Shaping a minibinder against integration host factor subunit beta

The binder covers a largely helical face of integration host factor subunit beta, a subunit of a bacterial DNA-bending protein, here from a Pseudomonadota bacterium. Nonpolar side chains run along this face, with charged residues, loops and short strands around them. Every structure and every effect on binding below comes from computation rather than measurement.

Target sequence: MTKIELVNIIAQTPGVTKVDAQKVIQAFMSSITKALSTGEKVTLMGFGSLQPVKTKTRMYRDIQSGESKKARGKTIVKFRTGSNLSEKIN

Starting binder: SLMSPALREFMLSMIRASQEAIRIARRMPGGGRGPEAREIIREAREAIRMLREMIRKDDERAAQ

Co-folded model of the target and the binder:
């Protein structure tokens, strides 16, 4: 399911325009993204959770200076399926 | 209700996740008063308001 398909499904609700559906999806995604950037887990009760995880810090040698430097680990987000969702899709 | 049960449940879970984002923002430095936290709260409240209104309007139409 694409974002466009989700917008169309929400807009099937009488009195809801595609513009309104786009706005609610954007506000939701923006607020969740910013919350995850704090490093906190976001729980979607009855569905699953979004867990921020830092990747490993790596050491590399800087070609210009010849010194060992750290490449910072990146934050990735893992989705963890809740038991309710797992049961419903199986 | 004119909204499918699956879509309604999804909208309700978006409300719950947005409420979680507000709780996270209130735990940030400054007790939710910093500019980043206030923006999280503003956007999450807007999402909740819009989702609740969509559900309310659908409930009203189903009762007519």
């Amino acid at each position: 399911m694409t974002k466009i398909e989700l917008v169309n499904i929400i807009a099937q609700t009488p009195g809801v325009t595609k513009v309104d559906a786009q706005k609610v999806i954007q506000a939701f995604m923006s607020s969740i993204t910013k919350a995850l950037s704090t490093g906190e887990k976001v729980t979607l009760m009855g569905f699953g959770s979004l867990q921020p995880v830092k990747t490993k810090t790596r050491m590399y040698r800087d070609i210009q200076s010849g010194e060992s430097k750290k490449a910072r680990g990146k934050t990735i987000v893992k989705f963890r399926t809740g038991s309710n969702l797992s049961e419903k899709i199986n | 209700s004119l909204m499918s049960p699956a879509l309604r449940e999804f909208m309700l879970s978006m409300i719950r996740a947005s409420q979680e984002a507000i709780r996270i923002a209130r735990r940030m430095p400054g007790g939710g008063r910093g500019p980043e936290a206030r923006e999280i709260i503003r956007e999450a409240r807007e999402a909740i308001r819009m989702l609740r209104e969509m559900i309310r309007k659908d409930d009203e139409r189903a009762a007519q």

The binder has 64 residues and two main helices. Mutations always refer to the binder. Each mutant is built on and compared with the reference, the best design so far, which is initially the starting binder.

What does F10L/A17V/E20Q do? Predicted binding is stronger, and this mutant becomes the reference. All three sites lie in the first helix. L10 keeps the contact with target L6. Where alanine touched target F28 and L44, the larger V17 meets F28, S31 and I32. Q20 trades contact with target V42 for hydrogen bonds to E40 and the K41 backbone. A neutral amide plausibly suits the acidic E40 better than glutamate does, though the mutations share the credit.

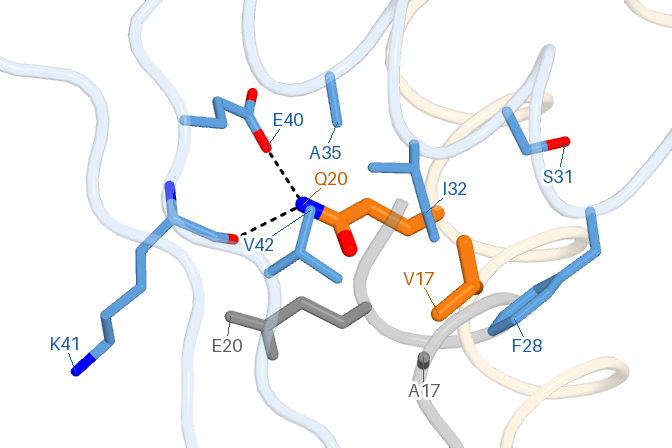
A17V and E20Q near target F28, S31, I32, E40 and K41, with old side chains gray, new ones orange and target residues blue. These views use one predicted model apiece and draw its polar contacts as dashes; the text follows the consensus of the predictions, so the two can differ.

How does V17A/M50L/M54I fare? Computed binding goes down, so the reference stands. A17 retains target F28 but loses S31 and I32. In the second helix, both replacements lose target D20, and I54 also loses V24. Shorter side chains may leave gaps along both helices.

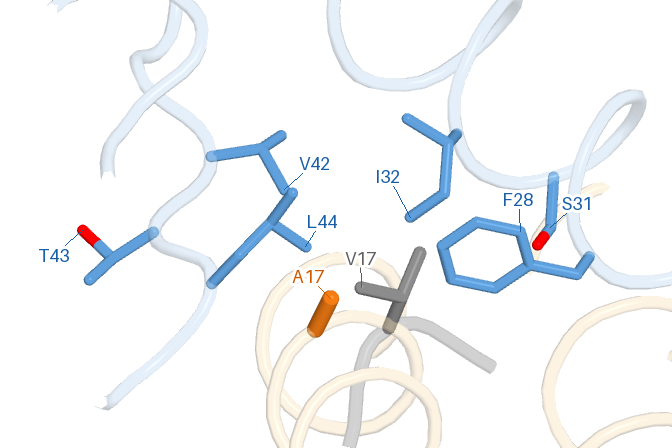
V17A beside target F28, S31 and I32.

What about L7V/M14I? The pair is predicted to strengthen binding greatly and is carried forward. In the first helix, V7 still touches target I10, and I14 still touches F28. Binder M3 gains target T13, while binder L10 gains target I10. Compact, branched side chains may let the helix settle more snugly, but neither mutation is tested alone.

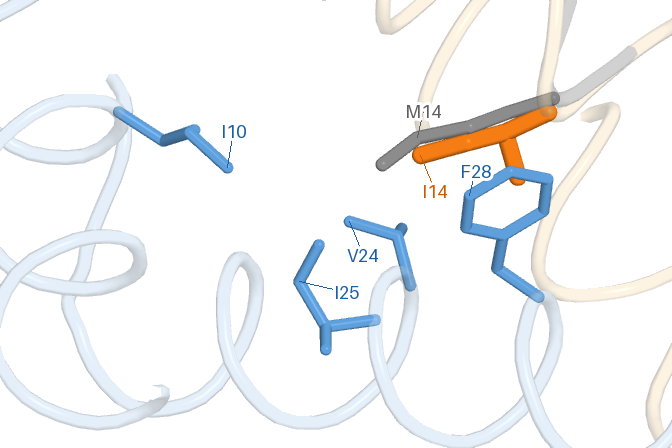
M14I with target I10, V24, I25 and F28.

What happens with E43N? Predicted binding is stronger, and N43 joins the reference. This second-helix glutamate touched target A27 and hydrogen-bonded to S30, whereas asparagine makes no lasting contact with the target. The contacts do not explain the gain.

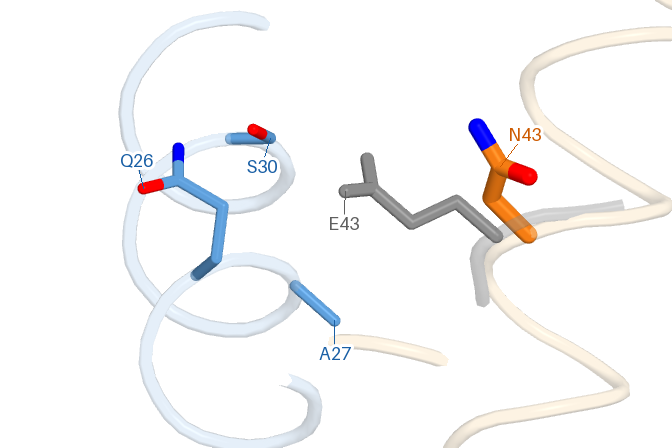
E43N near target Q26, A27 and S30.

How does I14W/A21Q compare? Computed binding drops sharply, and the mutant cannot be placed reliably on the target. In the reference, I14 rests against target V24 and F28, and A21 against S31. Both replacements are bulkier and may crowd a close-fitting helix.

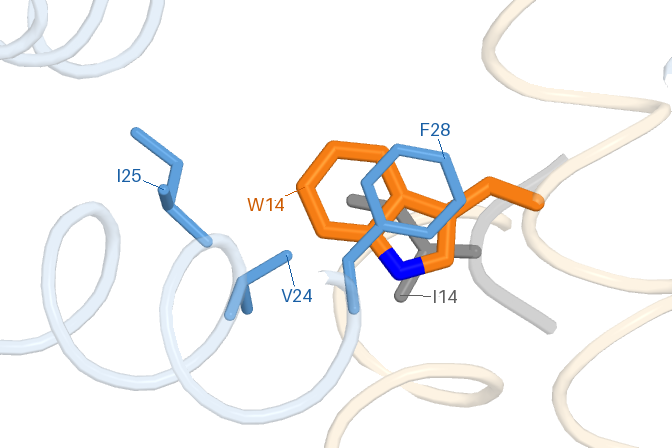
I14W beside target V24, I25 and F28.

What follows from I14R/V17Y/A21S? Predicted binding is much weaker, with no dependable docking arrangement. Arginine brings charge to the nonpolar site by target V24 and F28, and tyrosine puts a large ring where valine met F28, S31 and I32. Either could be disruptive, and the effect of serine beside target S31 cannot be separated.

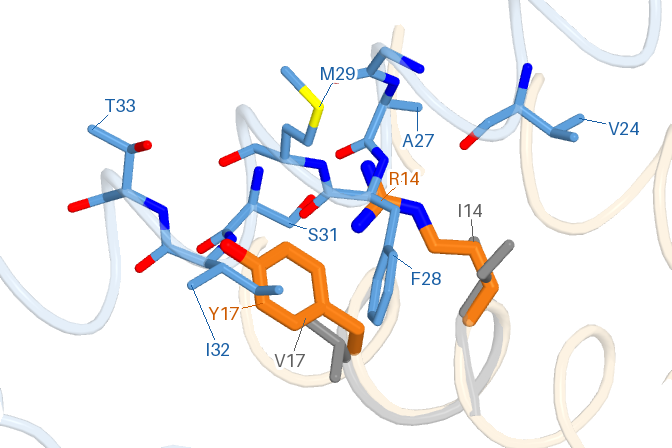
V17Y and I14R laid onto the reference pose, near target V24, F28, S31 and I32.

What does Q20Y do? This single mutation is predicted to weaken binding greatly, leaving the binder's position uncertain. Glutamine hydrogen-bonded to target E40 and the K41 backbone. A rigid aromatic ring probably cannot reproduce the geometry of that flexible amide.

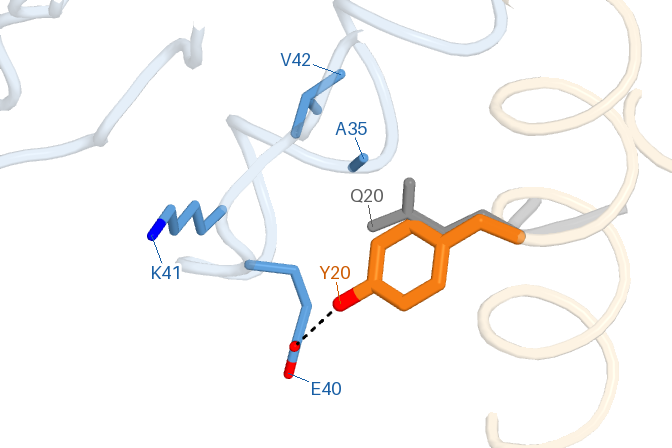
Q20Y near target A35, E40, K41 and V42.

And V7L/V17T/M28R? Computed binding goes far down, and no reliable complex emerges. Leucine restores bulk beside target I10. Threonine keeps valine's shape but brings a hydroxyl toward target F28 and I32. Arginine, in the binder's connecting loop, adds positive charge where methionine touched target K34. Any of these could contribute.

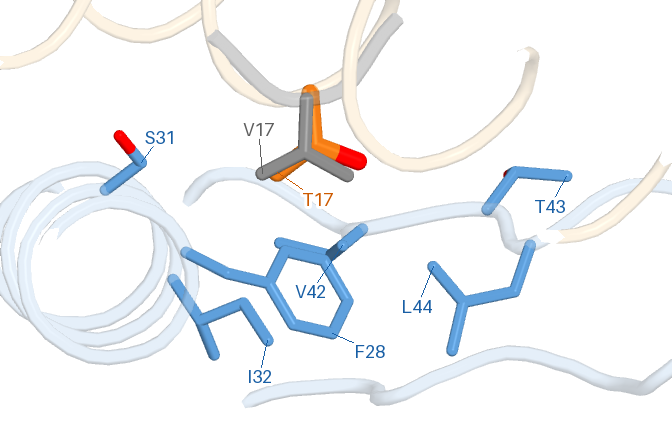
V17T beside target F28, S31 and I32.

What is the effect of L10A? Predicted binding is far weaker. Leucine lay against target L6 and I10, and alanine holds neither. Binder L2, M3 and V7 also lose their respective contacts with target P14, T13 and I10. This suggests that a substantial side chain at binder position 10 steadies the whole N-terminal end.

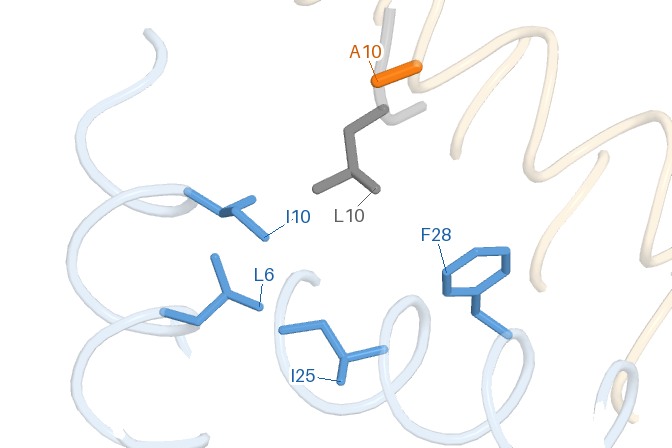
L10A with target L6, I10, I25 and F28.

How does V7I/L10M/R16K perform? Computed binding falls steeply. Binder I7 shifts from target I10 to I9, while M10 keeps target L6 and I10, and K16 keeps the contact that arginine made with target M45. Such modest contact changes do not explain so large a loss.

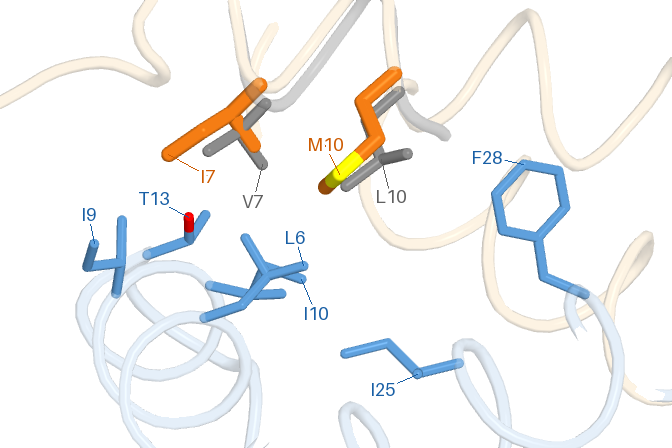
L10M and V7I near target L6, I9, I10 and F28.

What comes of I24L/M54Y? The combination is predicted to weaken binding considerably. In the first helix, L24 retains target A35 and E40 but loses K34. Y54 touches target G15 and V16 and hydrogen-bonds to D20. Meanwhile, binder Q20 loses its bond to target E40, and binder M50 loses target K23 and V24. The new hydrogen bond apparently cannot offset a poorer fit elsewhere.

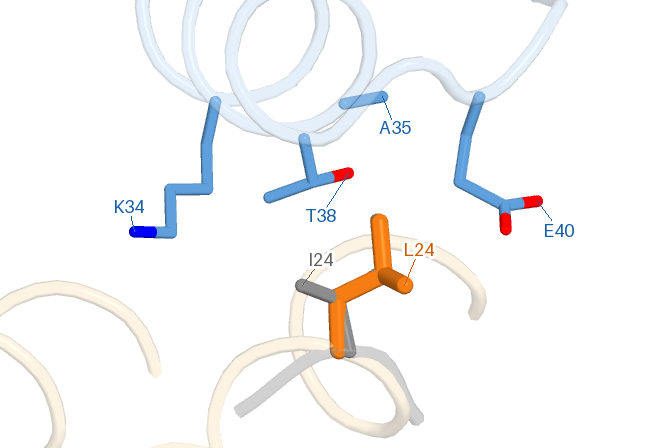
I24L beside target K34, A35, T38 and E40.

What does V17A do alone? Predicted binding is much weaker, and the binder finds no trustworthy placement. Alanine lacks the branches with which valine spanned target F28, S31 and I32. With no other mutation involved, this supports the inference that the reference depends on filling that space.

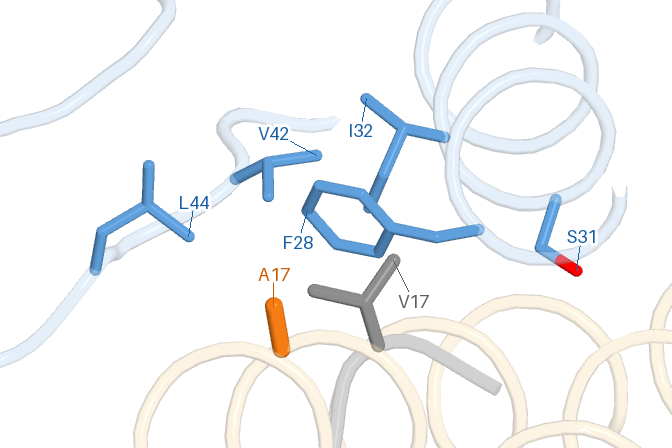
V17A with target F28, S31, I32, V42 and L44.

What about V17L/E36Q/M50E? Computed binding goes down markedly, with the modelled pose left in doubt. Leucine may fit poorly in valine's place by target F28. Q36 removes the charge behind a second-helix salt bridge to target K34. E50 puts an acid where methionine touched target D20, K23 and V24, risking repulsion from D20. Their separate effects are unknown.

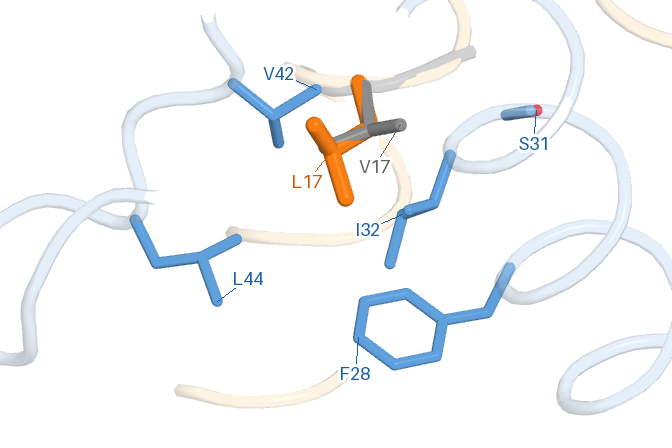
V17L beside target F28, S31 and I32.

How does V17A/M50L/L51T fare? Predicted binding is far weaker. A17 again keeps only target F28. L50 retains target V24 but loses D20 and K23, and the smaller, polar T51 merely grazes V24, which leucine touched more fully. Binder Q20 also loses its bond to target E40. V17A could account for the drop, so the second-helix mutations are hard to judge.

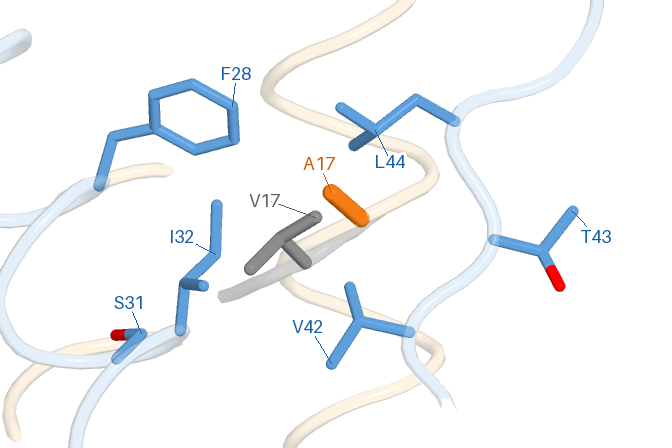
V17A near target F28, S31, I32 and T43.

What happens with Q20G? Computed binding declines sharply. Without a side chain, this position loses its hydrogen bonds to target E40 and the K41 backbone, and binder L10 also parts from target L6. Glycine may loosen the helix too. Together with Q20Y, this suggests that the amide itself is valuable.

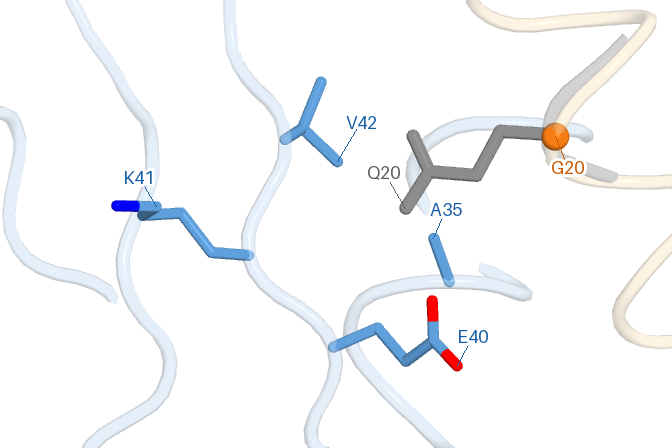
Q20G near target E40, K41 and V42.

What does L10F/S13N/M28V bring? Predicted binding is about the same, so the reference is retained. Binder F10 adds target F28 to L6 and I10. Where serine only brushed target F28 and L44, N13 touches L44 and M45 and hydrogen-bonds to the M45 backbone. However, binder V28 loses target K34, and V7 loses target I10. Gains and losses may cancel.

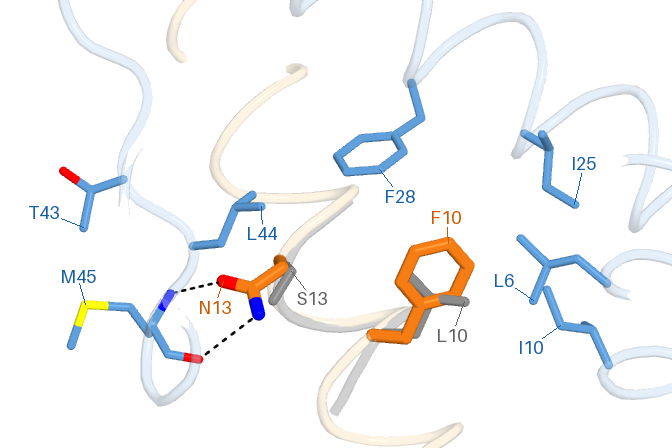
L10F and S13N with target L6, I10, F28, L44 and M45.

How does R16A/V17A/M54I compare? It is predicted to weaken binding greatly, and no convincing placement appears. The mutations shorten side chains that touched target M45, the patch around F28, and V16 and D20, respectively. Since V17A alone has a similar effect, little can be concluded about the other two.

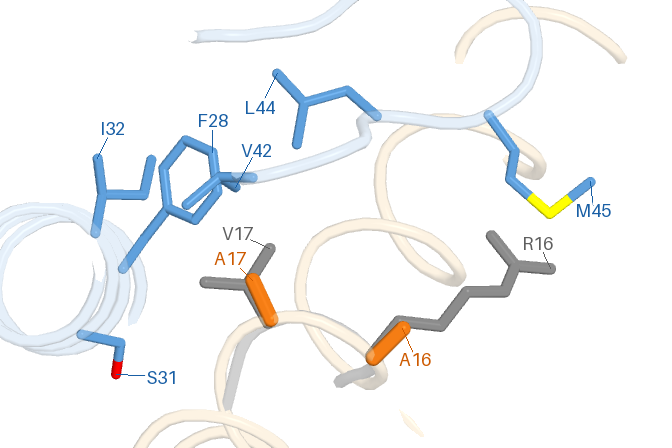
V17A and R16A near target F28, S31, I32 and M45.

The best design overall carries L7V/F10L/M14I/A17V/E20Q/E43N. Its predicted binding is far stronger than that of the starting binder, and its interface is modelled with confidence.

Final binder: SLMSPAVRELMLSIIRVSQQAIRIARRMPGGGRGPEAREIIRNAREAIRMLREMIRKDDERAAQ

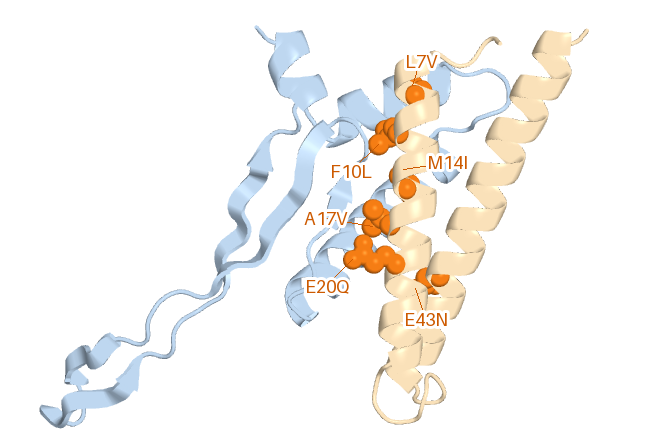
The final complex, with the target pale blue, the binder pale orange and side chains that differ from the start as orange spheres.

For this target, the predictions favor a first helix with closely fitted nonpolar side chains. Binder V17 fills the space by target F28, S31 and I32, while V7 and I14, favored as a pair, meet target I10 and the V24 and F28 patch. Binder position 10 needs enough bulk to reach target L6 and I10: leucine serves, and phenylalanine is tolerated in one combination. At binder position 20, glutamine offers hydrogen bonds to target E40 and the K41 backbone. Asparagine is preferred over glutamate at binder position 43, for unclear reasons.

The modelled interface also includes binder I24 against target K34, A35 and E40, and binder M50, L51 and M54 along target V16, D20, K23 and V24. Binder R27 and E36 form salt bridges to target E40 and K34, respectively. None of these binder residues is tested alone.

The predictions argue most clearly against alanine at binder positions 10 and 17, and glycine or tyrosine at 20. Combined mutants also counsel against bulky or charged replacements at 14, and larger or polar ones at 17.